Engineer: The target is acylphosphatase, with this sequence: MQRVQILVSGKVQMVFFRVYTQKFARELSDVSGYVRNLPDGRVEILAEGSKESLAKLVNWAQKKGSPGSRVTKTDVKWNEIKIREYSDFQITY

The starting antibody Fv, numbered sequentially along each chain, is: VH: QVQLKESGPGILQPSQTLSLTCSFSGFSLYEFGFMFSWIRQPSGKGLEWLAHINWLDGKAYNPSLKSRLKISKDTSNNQVFLKITSVDTADTATYYCVQIGSGYWGQGTSVTVSS VL: DIVLTQSPGSLAVSLGQRATISCRASESVVELGQSNLHWYQQKPGQPPKLLIYRASKRDSGIPDRFSGSGSRTDFTLTINPVEADDVATYYCQQFRNLPMTFGAGTKLEIK

The predicted pose of the binder on its target:
Amino acid sequence: MQRVQILVSGKVQMVFFRVYTQKFARELSDVSGYVRNLPDGRVEILAEGSKESLAKLVNWAQKKGSPGSRVTKTDVKWNEIKIREYSDFQITY
Amino acid sequence: QVQLKESGPGILQPSQTLSLTCSFSGFSLYEFGFMFSWIRQPSGKGLEWLAHINWLDGKAYNPSLKSRLKISKDTSNNQVFLKITSVDTADTATYYCVQIGSGYWGQGTSVTVSS
Amino acid sequence: DIVLTQSPGSLAVSLGQRATISCRASESVVELGQSNLHWYQQKPGQPPKLLIYRASKRDSGIPDRFSGSGSRTDFTLTINPVEADDVATYYCQQFRNLPMTFGAGTKLEIK
């Protein structure tokens, strides 16, 4: 089981990016975590799940995003975890 | 390598406030949204989860103790704190700082509430 | 709260024999396709040590004579063969829901 932090730069706030992230993450059967806007204009996605499912989430954030978004950069950090610490995928603030 | 170390008063009297500090190293875990928990164990008894905090100040408390607990952090000094108000002898236990996600436990700090 | 009931409370096992420890949850601990049930070993004067996570996965450095099994509400820790170093108290723990809860423990002794 992995944990990934994705810091998404570009036109990613005020474009429903968090709502679409939550929808995509919930369609993955084994992903929990959160998505939030950062004060600096980026979006943070923190997710835990299988490496396969999280790789799909990373690819979605890099290549697609929400319909109104434009992603210019993603900073991605991975860590191995043993025990799940989140029970759902939530929008936080 | 993640390391967790608890510190506390050792001994205090009923009605006082118990203040605990967890100092940790291996900073990458904190940067990745790991949660830090406080768990206690009275001598010869079971384990009780008290509270957790993540690096975003997301907090949760054991409902049976919520009115007496305050968890906080100092990210610049790699510390997590727990306060328990109005202690009594039932609060006598070993207190552990725990990173559940990675299975790391501190050595624990013994706290005795005596009259 | 999810209540975890461990049985037996204590057991004495001869060296080389099998020890079986049960943990029953008051409701399912499955979330997102994962069993959120974990096993710890605690020796006197030491913190708990993670043995098995997500019902059946051994932590790094845990010998394969420790195994976990079960699903949904009924879980088992098996130690086979039992060695002298296994004298400890064993706890199950769930984190499907808050509050996190632990079983009351099972004390293993050598007879």

Analyst: Every structure and binding outcome here is a computational prediction, and none is an assay measurement.

Engineer: What does VH p.Glu31Leu/p.Ile100Arg do?

Analyst: It ranks about level with the starting design, which remains the current lead. In CDR-H1, VH position 31 loses its backbone hydrogen bond to target Gln5. In CDR-H3, Arg100 keeps isoleucine's packing on target Ile83 and also reaches Glu85. The gains and losses may cancel.

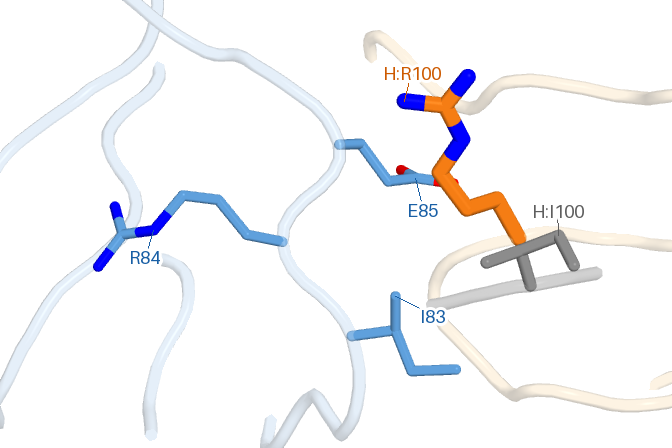
VH p.Ile100Arg near target Ile83, Arg84 and Glu85, with the old side chain gray, the new one orange and target residues blue. Dashes in these pictures mark polar contacts in a single prediction; the discussion ignores those that don't recur across predictions.

Engineer: What about VH p.Phe32Met/p.Gly101Tyr?

Analyst: This mutant ranks far worse, with no reliable binding pose. In the current lead, VH Phe32 rests on target Lys77, while VH Gly101 pairs backbones with target Lys82 and Ile83 and hydrogen-bonds to Glu85. So close an approach may leave no room for a tyrosine ring, though either substitution could be responsible.

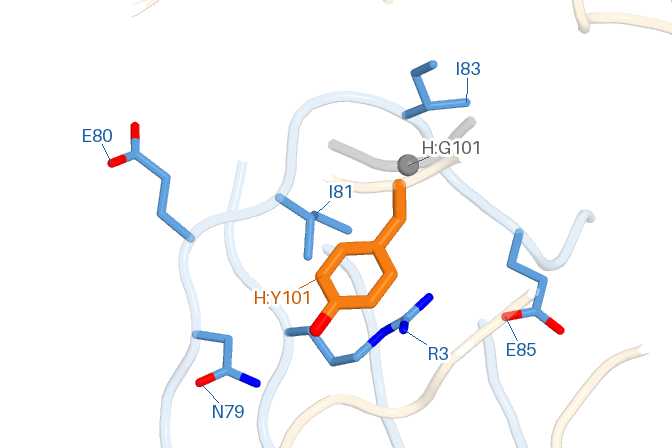
VH p.Gly101Tyr near target Ile81, Ile83 and Glu85.

Engineer: And VH p.Phe32Leu with VL p.His38Lys?

Analyst: It is expected to be a much weaker binder, and its placement on the target is uncertain. VL His38, in CDR-L1, ordinarily packs against target Ile83. A charged lysine plausibly suits that hydrophobic neighbor poorly, but the ring that meets target Lys77 is removed too.

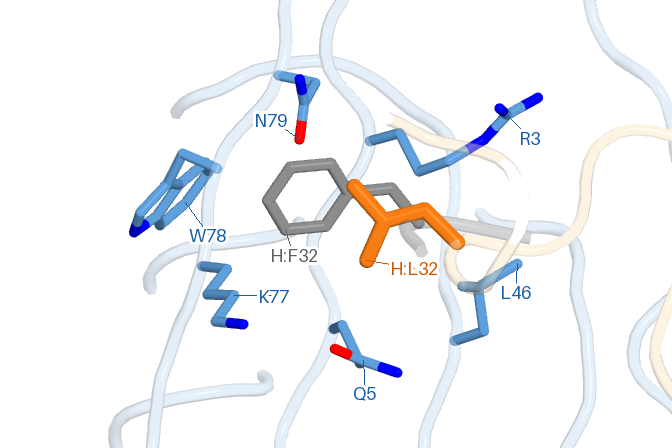
VH p.Phe32Leu near target Arg3, Lys77 and Asn79.

Engineer: How does VH p.Phe34His with VL p.Leu32Arg fare?

Analyst: The predicted effect is neutral. VH His34 only grazes target Asn79, where phenylalanine packs. VL Leu32 lies against target Asp30, Ser32 and Arg84; arginine still covers Asp30, hydrogen-bonds to the Leu28 and Val31 backbones, and forms a salt bridge with Asp88. Repulsion from nearby target Arg26 and Arg84 may offset those gains.

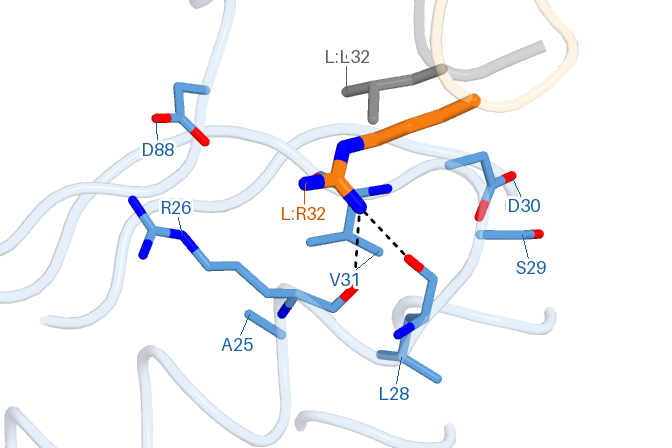
VL p.Leu32Arg near target Arg26, Asp30 and Asp88.

Engineer: What happens with VH p.Ile100Leu/p.Gly101Tyr?

Analyst: The predicted effect is strongly negative. No dependable pose emerges, so the original contacts with target Lys82, Ile83 and Glu85 cannot be traced. Isoleucine to leucine is a modest change, and both mutants carrying VH Tyr101 lose their pose, which points toward the bulky ring.

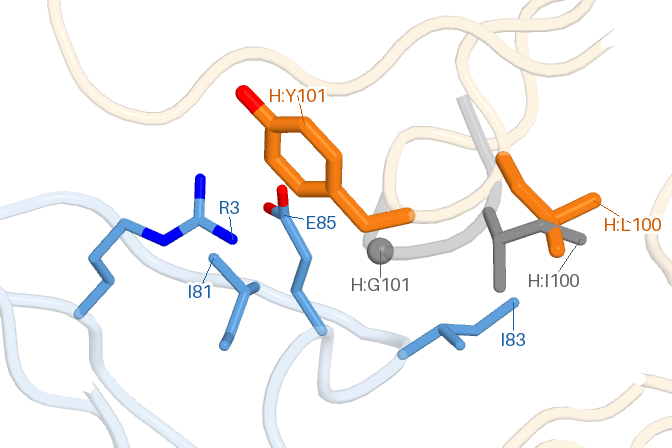
VH p.Ile100Leu/p.Gly101Tyr near target Ile81, Ile83 and Glu85.

Engineer: How about VH p.Phe32Tyr/p.Phe34Met?

Analyst: Its ranking is essentially unchanged. The phenylalanines pack on target Lys77 and Asn79, whereas their replacements merely brush Arg3. Meanwhile, VL Tyr53 gains contact with target Ile83. Neither phenylalanine appears indispensable, but the current lead stays.

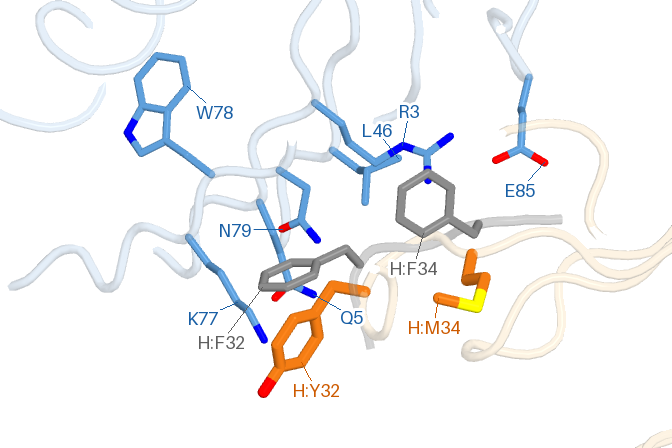
VH p.Phe32Tyr/p.Phe34Met near target Arg3, Lys77 and Asn79.

Engineer: What of VH p.Phe32Leu with VL p.Leu32Ile?

Analyst: That pair ranks worse. VH Leu32 trades packing on target Lys77 for a backbone hydrogen bond to Arg3, and VH Glu31 picks up a salt bridge with Lys77. VL Ile32 retains target Asp30 but loses Ser32 and Arg84. The lost packing may outweigh the new polar contacts.

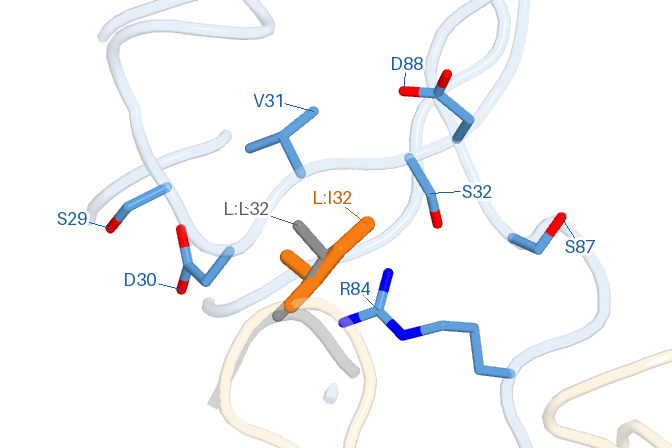
VL p.Leu32Ile near target Asp30, Ser32 and Arg84.

Engineer: And VH p.Phe32Met with VL p.Gln34Glu?

Analyst: This is expected to be a stronger binder, and it becomes the current lead. Where phenylalanine packs only on target Lys77, flexible VH Met32 spreads across Arg3, Lys77 and Asn79, with a backbone hydrogen bond to Arg3. VL Glu34 keeps glutamine's contact with target Met1, and its negative charge adds a salt bridge to Arg84. Either could supply the gain. Methionine's earlier poor showing probably reflects the accompanying VH Tyr101.

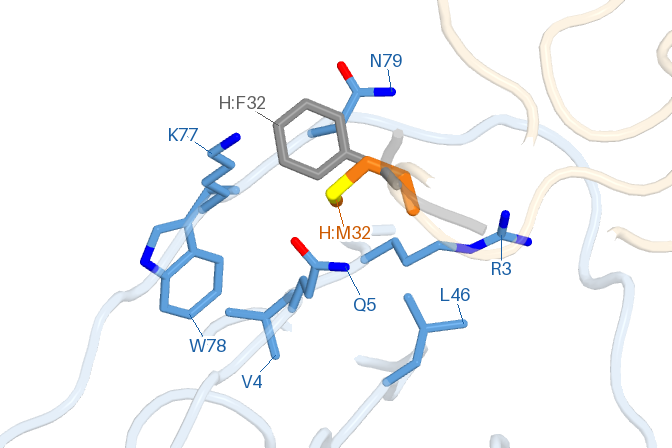
VH p.Phe32Met near target Arg3, Lys77 and Asn79.

Engineer: What does VH p.Tyr30His with VL p.Leu32Ser give?

Analyst: It ranks far below the current lead. At VH position 30, either ring just skims target Gln5. VL Ser32 keeps target Asp30 and hydrogen-bonds to the Ser29 backbone, but loses leucine's packing on Arg84. Serine may be too short here, although the contacts hardly explain so large a drop.

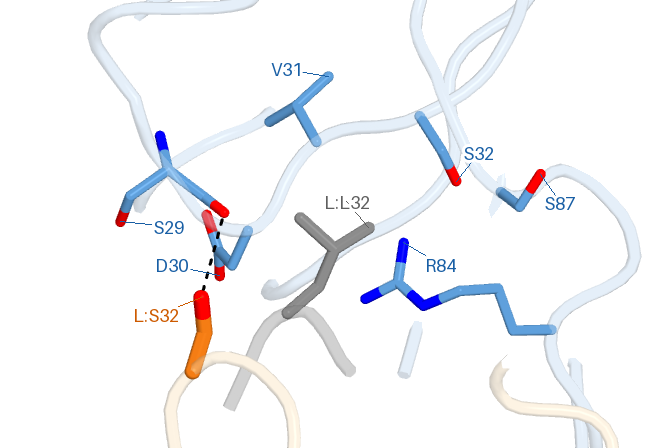
VL p.Leu32Ser near target Ser29, Asp30 and Arg84.

Engineer: What about VL p.Leu32Asn/p.His38Met?

Analyst: A much weaker binder is expected, with no trustworthy pose. The substitutions replace the leucine against target Asp30 and Arg84 and the histidine against Ile83. Hydrophobic methionine accompanies a lost pose just as lysine does, so histidine's shape may matter, though neither is tried alone.

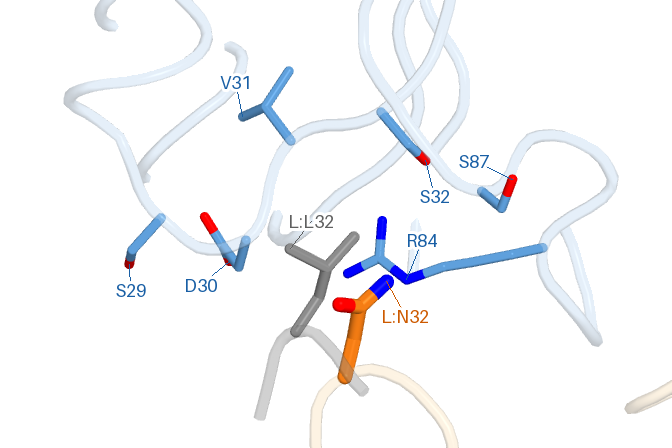
VL p.Leu32Asn near target Asp30, Ser32 and Arg84.

Engineer: How does VH p.Tyr30Phe/p.Gly101Leu compare?

Analyst: The predicted effect is negative. VH Phe30 loses tyrosine's faint contact with target Gln5. VH Leu101 preserves the backbone pairing and packs on target Ile83 and Glu85, but loses glycine's hydrogen bond to Glu85. The bonds from VH Gln99 to target Glu85 and VH Gly33 to target Tyr86 also disappear, despite a new one from VH Asn54 to Glu85. Leucine's bulk may disturb this polar network.

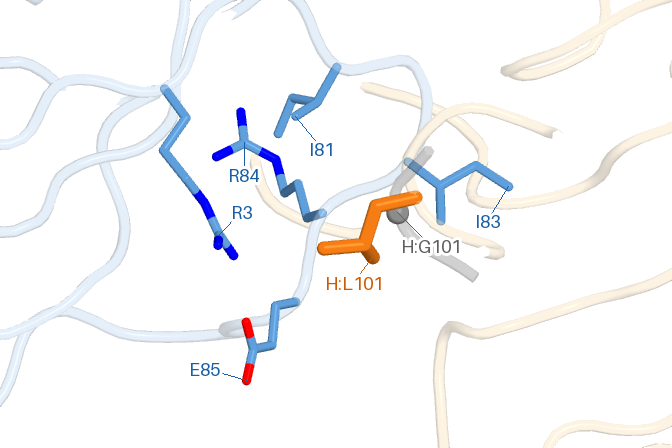
VH p.Gly101Leu near target Ile81, Ile83 and Glu85.

Engineer: And VH p.Tyr30Val with VL p.Tyr53Met?

Analyst: That mutant ranks much worse. VH Val30 still skims target Gln5, and the framework residue VL Met53 packs on target Lys82 as tyrosine does. VH Ser102 loses its backbone hydrogen bond to that lysine, but the contacts leave the size of the decline unexplained. Every mutant replacing VH Tyr30 falls behind, so it might support its own loop.

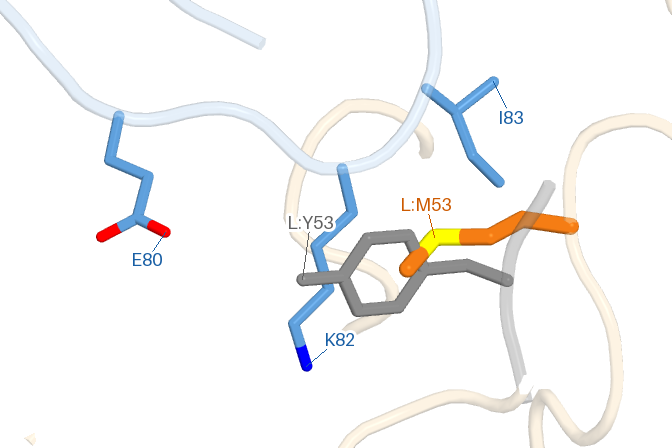
VL p.Tyr53Met near target Glu80, Lys82 and Ile83.

Engineer: What comes of VH p.Gly33Thr with VL p.Phe95Leu?

Analyst: It is expected to be a weaker binder. VH Thr33 keeps glycine's backbone hydrogen bond to target Arg3 and adds packing on Leu46, but loses the bond to Tyr86. In CDR-L3, Leu95 gives up phenylalanine's light contact with target Glu85. VH Gln99 also loses its hydrogen bond to Glu85, while the VH Met35 backbone gains one. Again, disruption around target Glu85 and Tyr86 is a plausible cost.

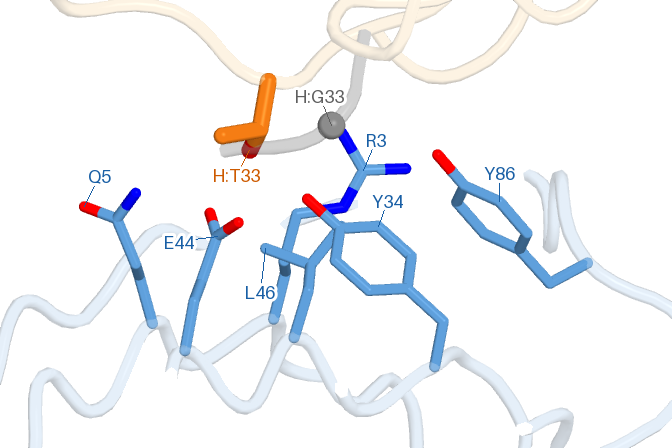
VH p.Gly33Thr near target Arg3, Leu46 and Tyr86.

Engineer: How does VH p.Trp55Tyr/p.Leu56Ile do?

Analyst: The predicted effect is positive, so this CDR-H2 pair joins the current lead. VH Trp55 hydrogen-bonds to target Tyr34 and packs on Arg36, while the smaller tyrosine only brushes Arg36. VH Ile56 packs on both target residues, as leucine does. These contacts do not explain the improvement or show which substitution provides it.

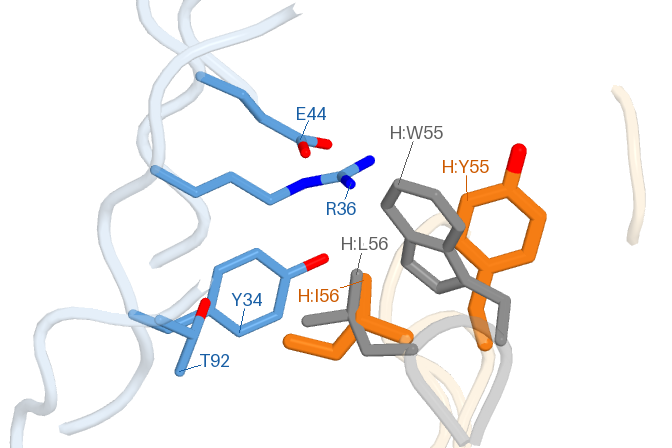
VH p.Trp55Tyr/p.Leu56Ile near target Tyr34, Arg36 and Glu44.

Engineer: And VH p.Gly101Ser with VL p.Glu31Leu?

Analyst: It ranks better and becomes the current lead. VH Ser101 keeps the backbone pairing with target Lys82 and Ile83, packs on Ile81 and Glu85, and hydrogen-bonds to Glu85. A small hydroxyl-bearing side chain seems to fit where leucine and tyrosine do not. VL Leu31 retains glutamate's contact with target Ser87 and adds packing on Arg84, while VL Glu34 leaves target Met1. Both substitutions may contribute.

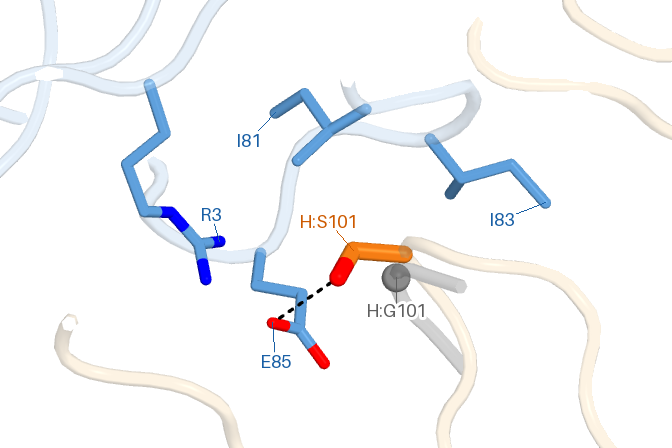
VH p.Gly101Ser near target Ile81, Ile83 and Glu85.

Engineer: Which design is best overall?

Analyst: The current lead, which ranks far better than the start and has a confidently predicted interface. It carries VH p.Phe32Met/p.Trp55Tyr/p.Leu56Ile/p.Gly101Ser and VL p.Glu31Leu/p.Gln34Glu: VH: QVQLKESGPGILQPSQTLSLTCSFSGFSLYEMGFMFSWIRQPSGKGLEWLAHINYIDGKAYNPSLKSRLKISKDTSNNQVFLKITSVDTADTATYYCVQISSGYWGQGTSVTVSS VL: DIVLTQSPGSLAVSLGQRATISCRASESVVLLGESNLHWYQQKPGQPPKLLIYRASKRDSGIPDRFSGSGSRTDFTLTINPVEADDVATYYCQQFRNLPMTFGAGTKLEIK

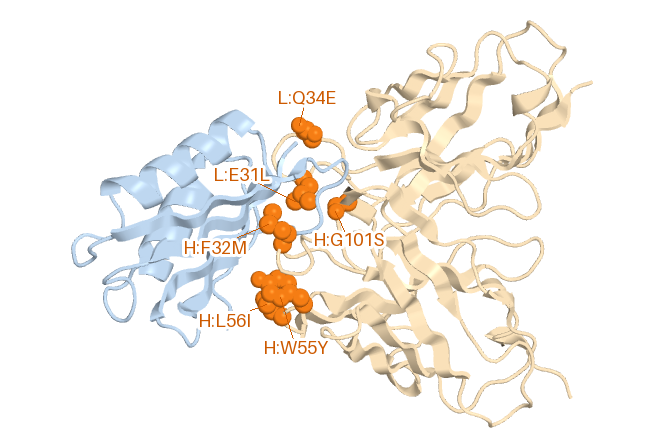
The whole final complex, with the target pale blue, the binder pale orange and side chains that differ from the start as orange spheres.

Engineer: What does this target want from a binder?

Analyst: The predictions favor a close fit to the target loop from Ile81 to Ser87. VH position 101 pairs with its backbone and does best with a small residue, preferably serine. VH Ile100, VL His38, VL Leu50 and VL Tyr53 surround target Ile83, and VL Asp59 forms a salt bridge with target Lys82. VH Gly33, Gln99 and Ser101 supply hydrogen bonds to target Glu85 and Tyr86. Leucines at VL positions 31 and 32 cover target Arg84.

On the target's strands, the predictions favor flexible methionine at VH position 32, lying across Arg3, Gln5 and Lys77. VH Ile56 packs on target Tyr34 and Arg36, and in the final model VH Tyr55 hydrogen-bonds to target Tyr34 and Glu44. Glutamate at VL position 34 is also favored, though its salt bridge is not evident in that model.

They argue against bulk at VH positions 33 and 101, short polar or beta-branched residues at VL position 32, and replacing VH Tyr30, VL His38 or VL Tyr53. All the substitutions come in pairs, so each preference for a single position remains an inference.